Tuning a nanobody against a Synechococcus DUF1651 protein

The target is a DUF1651 domain-containing protein from an unclassified Synechococcus.

Target sequence, possibly a single domain: MQDRSDLTTDRSLHQRGGEGWLVNGAQELVVQFRPFGAAPQSQWVELRTFRWVRPHLPVPQSQRRMPRSSAVDAWQHMLNLGWRRCAAPVR

The site combines a helical face, including D73, H77, M78, N80 and L81, with strand residues such as Q61 and R64.

Starting nanobody, numbered sequentially rather than by an antibody scheme: QVQLQESGGGLVQAGGSLRLSCAASGTISSIANAGWYRQAPGKERELVASILSSGKTNYADSVKGRFTISRDNAKNTVYLQMNSLKPEDTAVYYCAVLEIYRNGGIVLSLYWGQGTQVTVSS

Backbone model:
Amino acid sequence: MQDRSDLTTDRSLHQRGGEGWLVNGAQELVVQFRPFGAAPQSQWVELRTFRWVRPHLPVPQSQRRMPRSSAVDAWQHMLNLGWRRCAAPVR
Amino acid sequence: QVQLQESGGGLVQAGGSLRLSCAASGTISSIANAGWYRQAPGKERELVASILSSGKTNYADSVKGRFTISRDNAKNTVYLQMNSLKPEDTAVYYCAVLEIYRNGGIVLSLYWGQGTQVTVSS
């Protein structure tokens, strides 16, 4: 099955992770990793999960929060499972 | 709660074989999105193999043709068959599982095992 590689704008899959958007077309999901906290060096990341079937707008499904190190691990593991970095799905 | 436990590591001579197992305990809906990682002393943890819910597999170039990832959904267990082992394969091996759905809802939870040592002597 073809993935949605046309949604990926990041050429480096081994950079730091834990901030931005990951998409998996086969799962019809997109996940935003959003750092949060009172300071610029936040130690927490919110994962917002949306169901996304183009051309429809993403539909919120869930959210959770985790420590930054856990989010980086999740980001990297998701890339290794075929998720790809993408731009925010605004339309 | 979910815990992953690796087993099957040990000391083996170069050219030998080992089979690693990663058994999930507790209530997990699926082990379908799993991977094996390894970490040698002084190095970063690296992907060895992954298996998707579709059954599609992916391997690091250094292990292609020698290692095979598989799973048994009935036993909630992921395996790594390692053949033609080389000293360079010496590392602690970890399994990781991404659980996307549980009870019809999205949980997007990542679980890691504690690791099992593999040592390959020349």
């Amino acid at each position: 099955m073809q993935d949605r590689s046309d949604l990926t704008t990041d050429r480096s899959l081994h950079q730091r992770g834990g901030e931005g958007w990951l998409v998996n077309g086969a799962q019809e999901l997109v996940v935003q990793f959003r750092p949060f906290g009172a300071a610029p060096q936040s130690q927490w990341v919110e994962l917002r999960t949306f169901r996304w079937v183009r051309p429809h707008l993403p539909v919120p499904q869930s959210q959770r929060r985790m420590p930054r190190s856990s989010a980086v691990d999740a980001w990297q593991h998701m890339l290794n499972l075929g998720w790809r970095r993408c731009a925010a799905p605004v339309r | 709660q979910v815990q992953l436990q690796e087993s099957g590591g040990g000391l083996v001579q170069a050219g030998g074989s080992l089979r690693l197992s990663c058994a999930a305990s507790g209530t997990i809906s699926s082990i379908a999105n799993a991977g094996w990682y390894r970490q040698a002393p002084g190095k970063e943890r690296e992907l060895v193999a992954s298996i998707l819910s579709s059954g599609k597999t992916n391997y690091a170039d250094s292990v292609k043709g020698r290692f095979t990832i598989s799973r048994d959904n009935a036993k909630n267990t992921v395996y790594l068959q390692m053949n033609s082992l080389k000293p360079e394969d010496t590392a602690v091996y970890y399994c990781a599982v991404l659980e996307i759905y549980r009870n019809g809802g999205i949980v997007l939870s990542l679980y890691w095992g504690q690791g099992t040592q593999v040592t390959v002597s020349s």

The nanobody's framework makes polar contacts with the helix, while its CDR3 loop reaches across to the strands. Every structure and outcome here is a computed best guess, and none has been measured.

Round 1 makes Y101V in CDR3, where the tyrosine only grazes target Q27, L29 and R51. Would this be a stronger or a weaker candidate for binding?

Prediction: stronger, it seems, and it becomes the current lead. Valine makes no lasting contact, but binder L98 now reaches target M78, I100 meets target L29, and R102 hydrogen-bonds to the backbone of target Q27. Binder S50, V107 and L108 each lose a contact. Shedding the bulky ring may let its neighbors settle more closely.

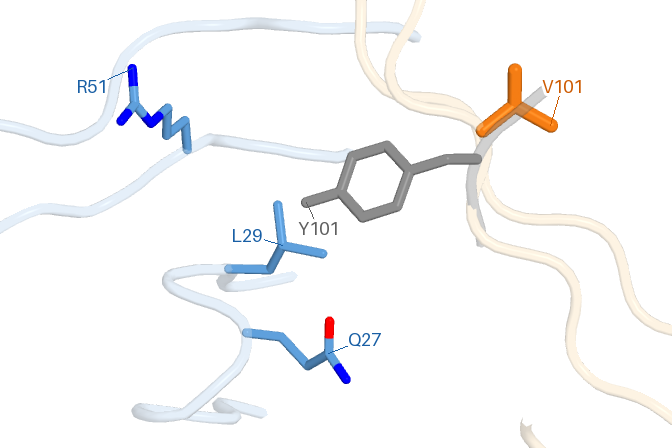
Y101V beside target Q27, L29 and R51, with the old side chain gray, the new one orange and target residues blue. Dashes in these pictures mark polar contacts in a single prediction; the discussion ignores those that don't recur across predictions.

Round 2 tries G105R at a CDR3 glycine that brushes target Q61. Does it improve affinity?

Prediction: no, affinity drops sharply. Arginine finds no steady partner, and the three contacts gained in round 1 disappear, although two older ones return. The loop may depend on glycine's small size or flexibility.

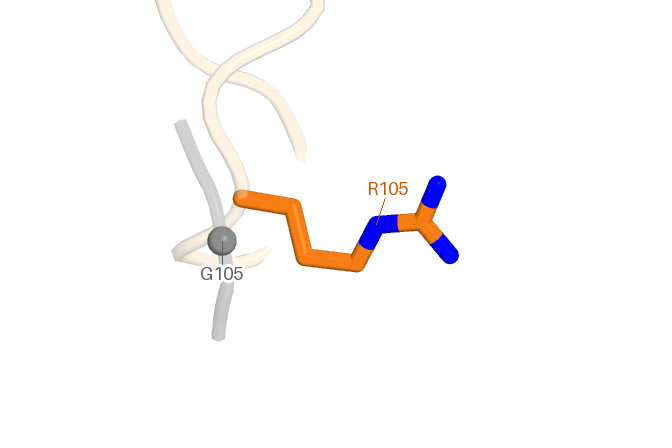
G105R, with the old binder laid onto the new pose and no target residue close enough to draw.

Round 3 combines K56R in CDR2 with V107T and L110V in CDR3. K56 has no stable contact, V107 skims target S62, and L110 rests on target D73, A74 and H77. Do we lose affinity?

Prediction: no, we gain it, and all three mutations join Y101V in the current lead. R56 and T107 behave like their predecessors, while V110 keeps target A74 and H77 but leaves D73. Less hydrocarbon beside that charged residue could help, though no single mutation can take the credit.

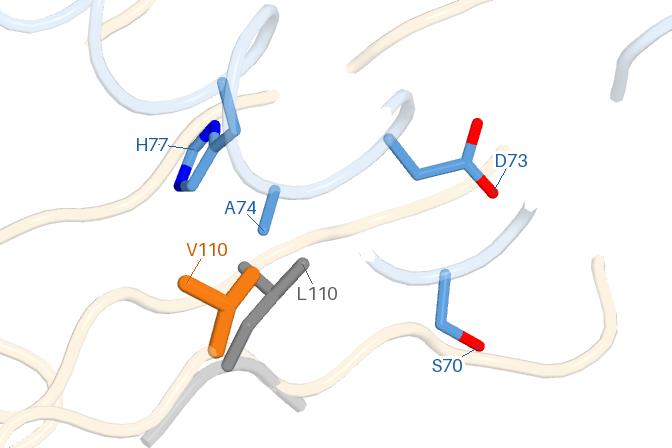
L110V beside target S70, D73, A74 and H77.

Round 4 brings L52V in CDR2 and V97F and L98Y in CDR3. L52 leans on target L81, V97 grazes target H77, and L98 nestles against target M78, L81 and W83. Do they hurt binding?

Prediction: yes, badly. No reliable pose emerges, so there are no new contacts to read. Two added rings may crowd the helix, or the shorter V52 may lose its hold.

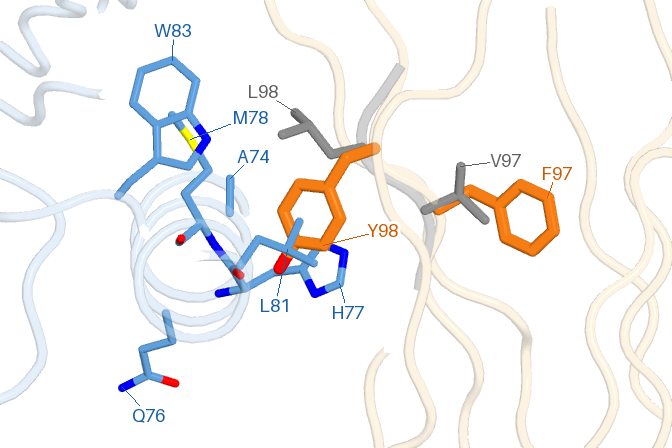
L98Y and V97F laid onto the earlier design's pose, near target H77, M78, L81 and W83.

Round 5 makes G35N in CDR1, plus G105L and L108F. The glycines lightly touch target H77 and Q61, respectively, while L108 lies against target M78 and W83 and bonds through its backbone to target R64. Is this set deleterious?

Prediction: yes, severely, and the nanobody cannot be placed with confidence. All three mutations add bulk, so crowding is plausible.

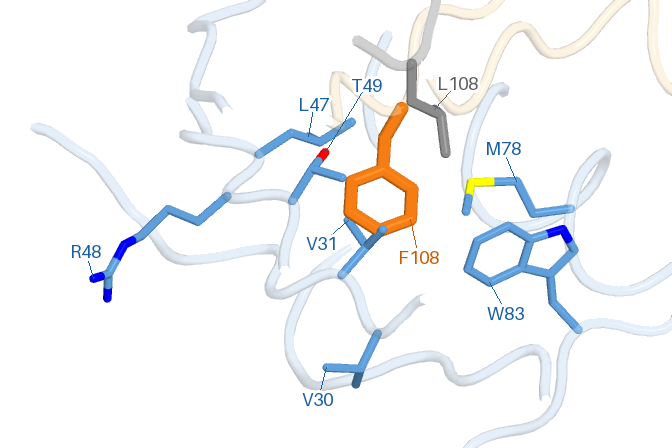
L108F laid onto the earlier design's pose, near target V31, T49, M78 and W83.

Round 6 tries S53R, G104N and I106H. S53 in CDR2 brushes target Q27, and G104 has no steady partner. I106 sits against target L29, R51 and Q61, with backbone hydrogen bonds to target Q61 and S62. What happens to the strength of the complex?

Prediction: it weakens greatly. H106 keeps those contacts and adds a hydrogen bond to target Q61, while R53 and N104 make no lasting contact. The contacts do not explain the drop.

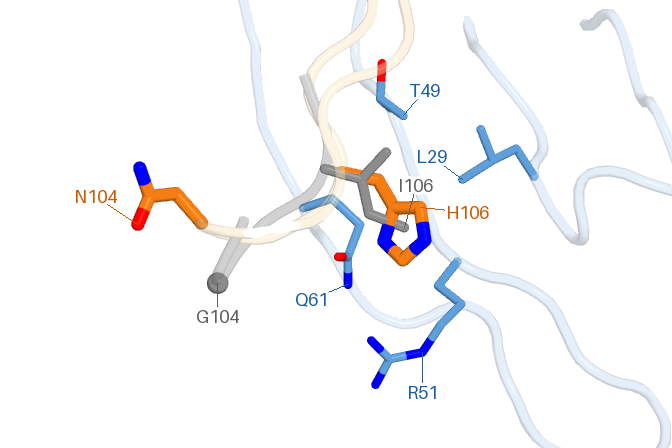
I106H and G104N with target L29, T49, R51 and Q61.

Round 7 applies G105R to the current lead, where the glycine still skims target Q61. Is this a stronger or a weaker candidate?

Prediction: much weaker, it seems. Arginine again lacks a partner, binder I100 loses target L29, and binder R102 loses its bonds to target Q27. The repeat suggests that arginine here disturbs the preceding stretch of loop.

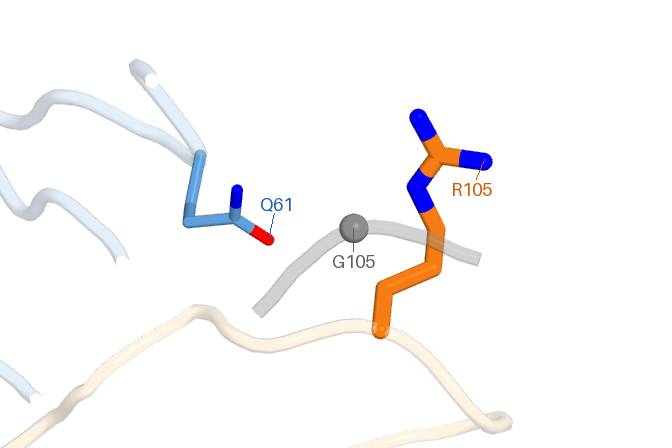
G105R beside target Q61.

Round 8 combines A34D, I51M and L98D. A34 in CDR1 grazes target H77 and L81, I51 in CDR2 grazes target L81, and L98 covers target M78, L81 and W83. Does affinity improve?

Prediction: no, it falls steeply, with no convincing pose. Placing a charged aspartate on that hydrophobic patch is a likely cost, though the other mutations may contribute.

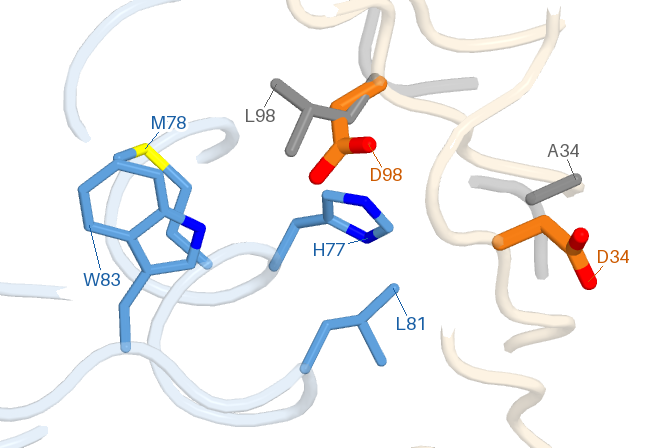
L98D and A34D with target H77, M78, L81 and W83.

Round 9 makes G35N, L52M and R102Q. G35 brushes target H77, L52 rests on target L81, and R102 hydrogen-bonds to the backbone and side chain of target Q27. Do we lose affinity?

Prediction: yes, a great deal, and the nanobody docks differently. N35 bonds to target S69 and S70, M52 skims target D73, and Q102 lies against target Q27 and L81 while bonding to W83. These contacts apparently cannot replace the earlier arrangement.

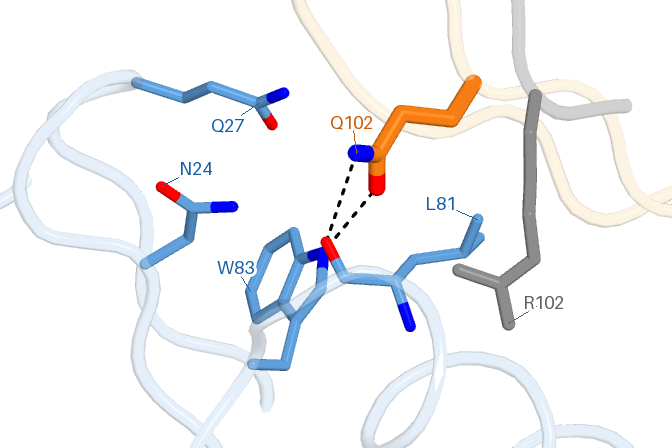
R102Q near target N24, Q27, L81 and W83, with the old binder laid onto the new pose.

Round 10 changes CDR3 with A96Q, V97L and I106L. A96 sits against target H77, which V97 only grazes, and I106 holds target L29, R51, Q61 and S62. Does this hurt binding?

Prediction: yes, heavily, leaving no trustworthy pose. Glutamine may be too large beside the histidine, or the strands may prefer isoleucine's shape.

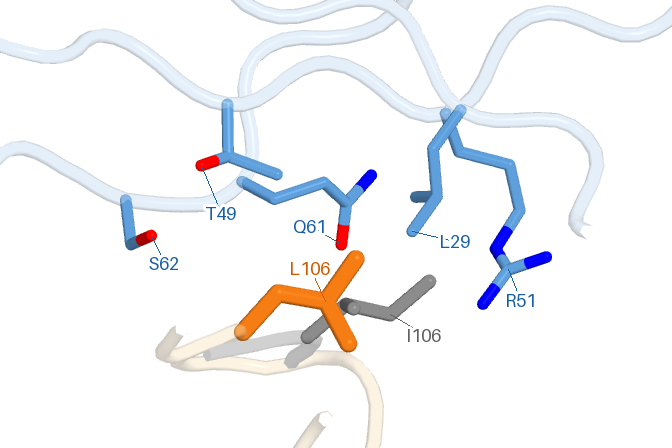
I106L with target L29, T49, R51, Q61 and S62.

Round 11 tries I100P alone, replacing a side chain that lies against target Q27 and L29. Is it deleterious?

Prediction: yes, strongly, and no dependable pose remains. Proline restricts the backbone and removes its amide hydrogen, which probably distorts CDR3.

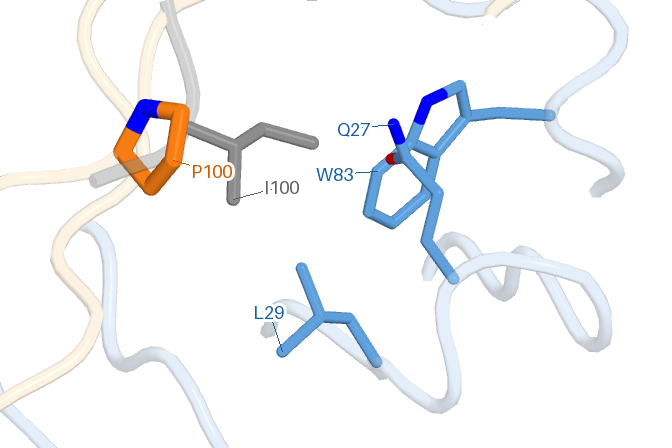
I100P with target Q27, L29 and W83.

Round 12 makes A96V, at the alanine touching target H77. What does it do to the strength of the complex?

Prediction: it weakens it greatly. Valine still touches the histidine, but binder V110 no longer does. Even two extra methyl groups seem enough to upset the packing here.

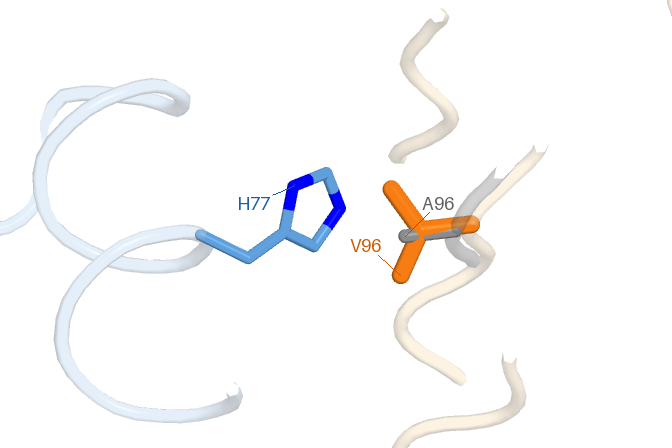
A96V beside target H77.

Round 13 tries I106Y, where isoleucine meets target L29, R51 and Q61 and its backbone bonds to Q61 and S62. Would this be a stronger or a weaker candidate?

Prediction: weaker, it seems. Tyrosine preserves those contacts, but binder R102 loses its bonds to target Q27. Accommodating the ring may shift the loop.

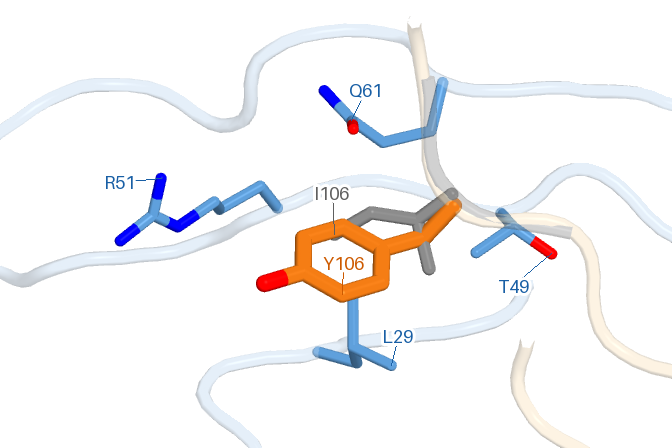
I106Y with target L29, T49, R51 and Q61.

Round 14 makes L108M, at the leucine touching target M78 and W83 and bonded to R64. Does it improve affinity?

Prediction: no, affinity is about steady, and the current lead keeps leucine. Methionine retains both hydrophobic partners and adds target V31, but lacks the backbone bond to R64. Binder N33 gains a backbone bond to target H77. A flexible, nonpolar chain of similar size seems an even trade.

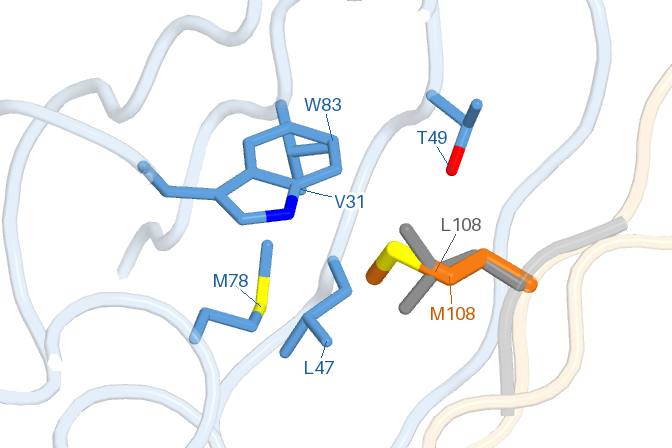
L108M with target V31, L47, T49, M78 and W83.

Round 15 combines I100Y, G105S and S109G. I100 rests on target Q27 and L29, G105 brushes target Q61, and S109 hydrogen-bonds to target R64. Do we lose affinity?

Prediction: yes, affinity falls. Y100 adds packing and a hydrogen bond with target W83, S105 bonds to the backbone of target Q61, and binder L108 and W112 gain contacts. However, G109 loses the bond to target R64, and binder N33, I106 and V110 let go of target L81, R51 and H77, respectively. The losses may outweigh the gains.

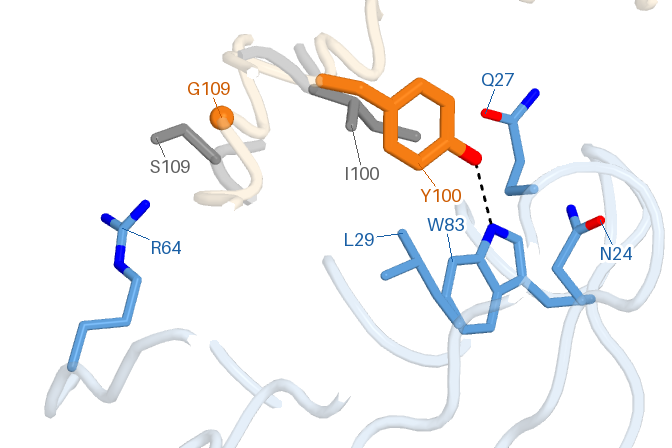
I100Y and S109G with target N24, Q27, L29, R64 and W83.

Round 16 makes I51L, I100L and L108F. I51 skims target L81, I100 meets target Q27 and L29, and L108 holds target M78, W83 and R64. Does this hurt binding?

Prediction: yes, badly. Both new leucines keep the old contacts. F108 retains target M78 and R64 but trades W83 for target V31 and L47. Binder N33 gains a backbone bond to target H77, while binder L98 loses target M78 and V110 loses target H77. The ring may push its neighbors off the helix, though it is never tested alone.

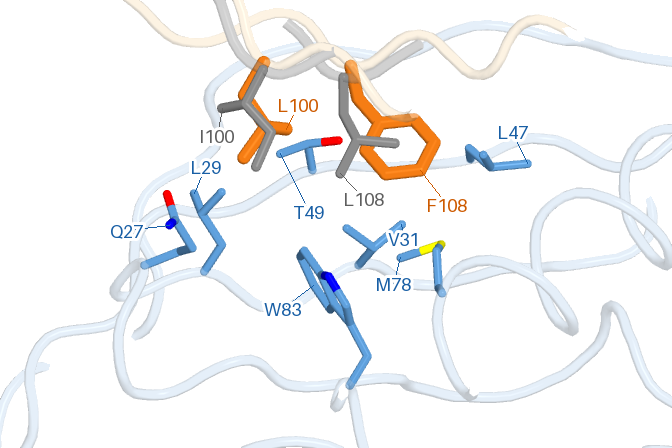
L108F and I100L with target Q27, L29, V31, L47, M78 and W83.

The best design overall is the round 3 lead, carrying K56R, Y101V, V107T and L110V. It is predicted to bind far better than the start, with moderate confidence in its interface.

Final sequence: QVQLQESGGGLVQAGGSLRLSCAASGTISSIANAGWYRQAPGKERELVASILSSGRTNYADSVKGRFTISRDNAKNTVYLQMNSLKPEDTAVYYCAVLEIVRNGGITLSVYWGQGTQVTVSS

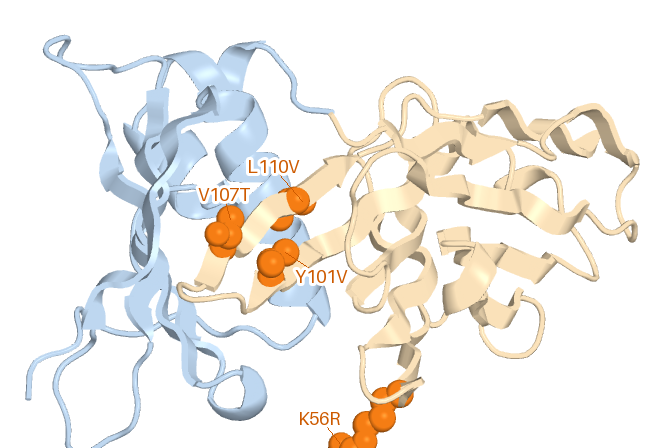
The final complex, with the target pale blue, the binder pale orange and side chains that differ from the start as orange spheres.

The predictions favor a CDR3 that presents aliphatic side chains of modest size: L98 and L108 on the target's M78 and W83 patch, I100 and I106 around target L29, and A96 and V110 against target H77. Binder N33, L52 and L98 cover target L81. Polar anchors surround this core, pairing binder Y37 with target H77 and N80, R45 with target D73, R102 with target Q27, and S109 with target R64, while the CDR3 backbone bonds to the strands.

They also favor valine over tyrosine at binder position 101 and tolerate methionine at 108. They disfavor valine at 96, proline at 100, arginine at 105 and tyrosine at 106. Rings at 98 or 108 and a negative charge at 98 look risky too, though that evidence comes only from combined mutations. In these models, a snug loop that preserves its existing contacts fares better than one that adds bulk to reach new ones.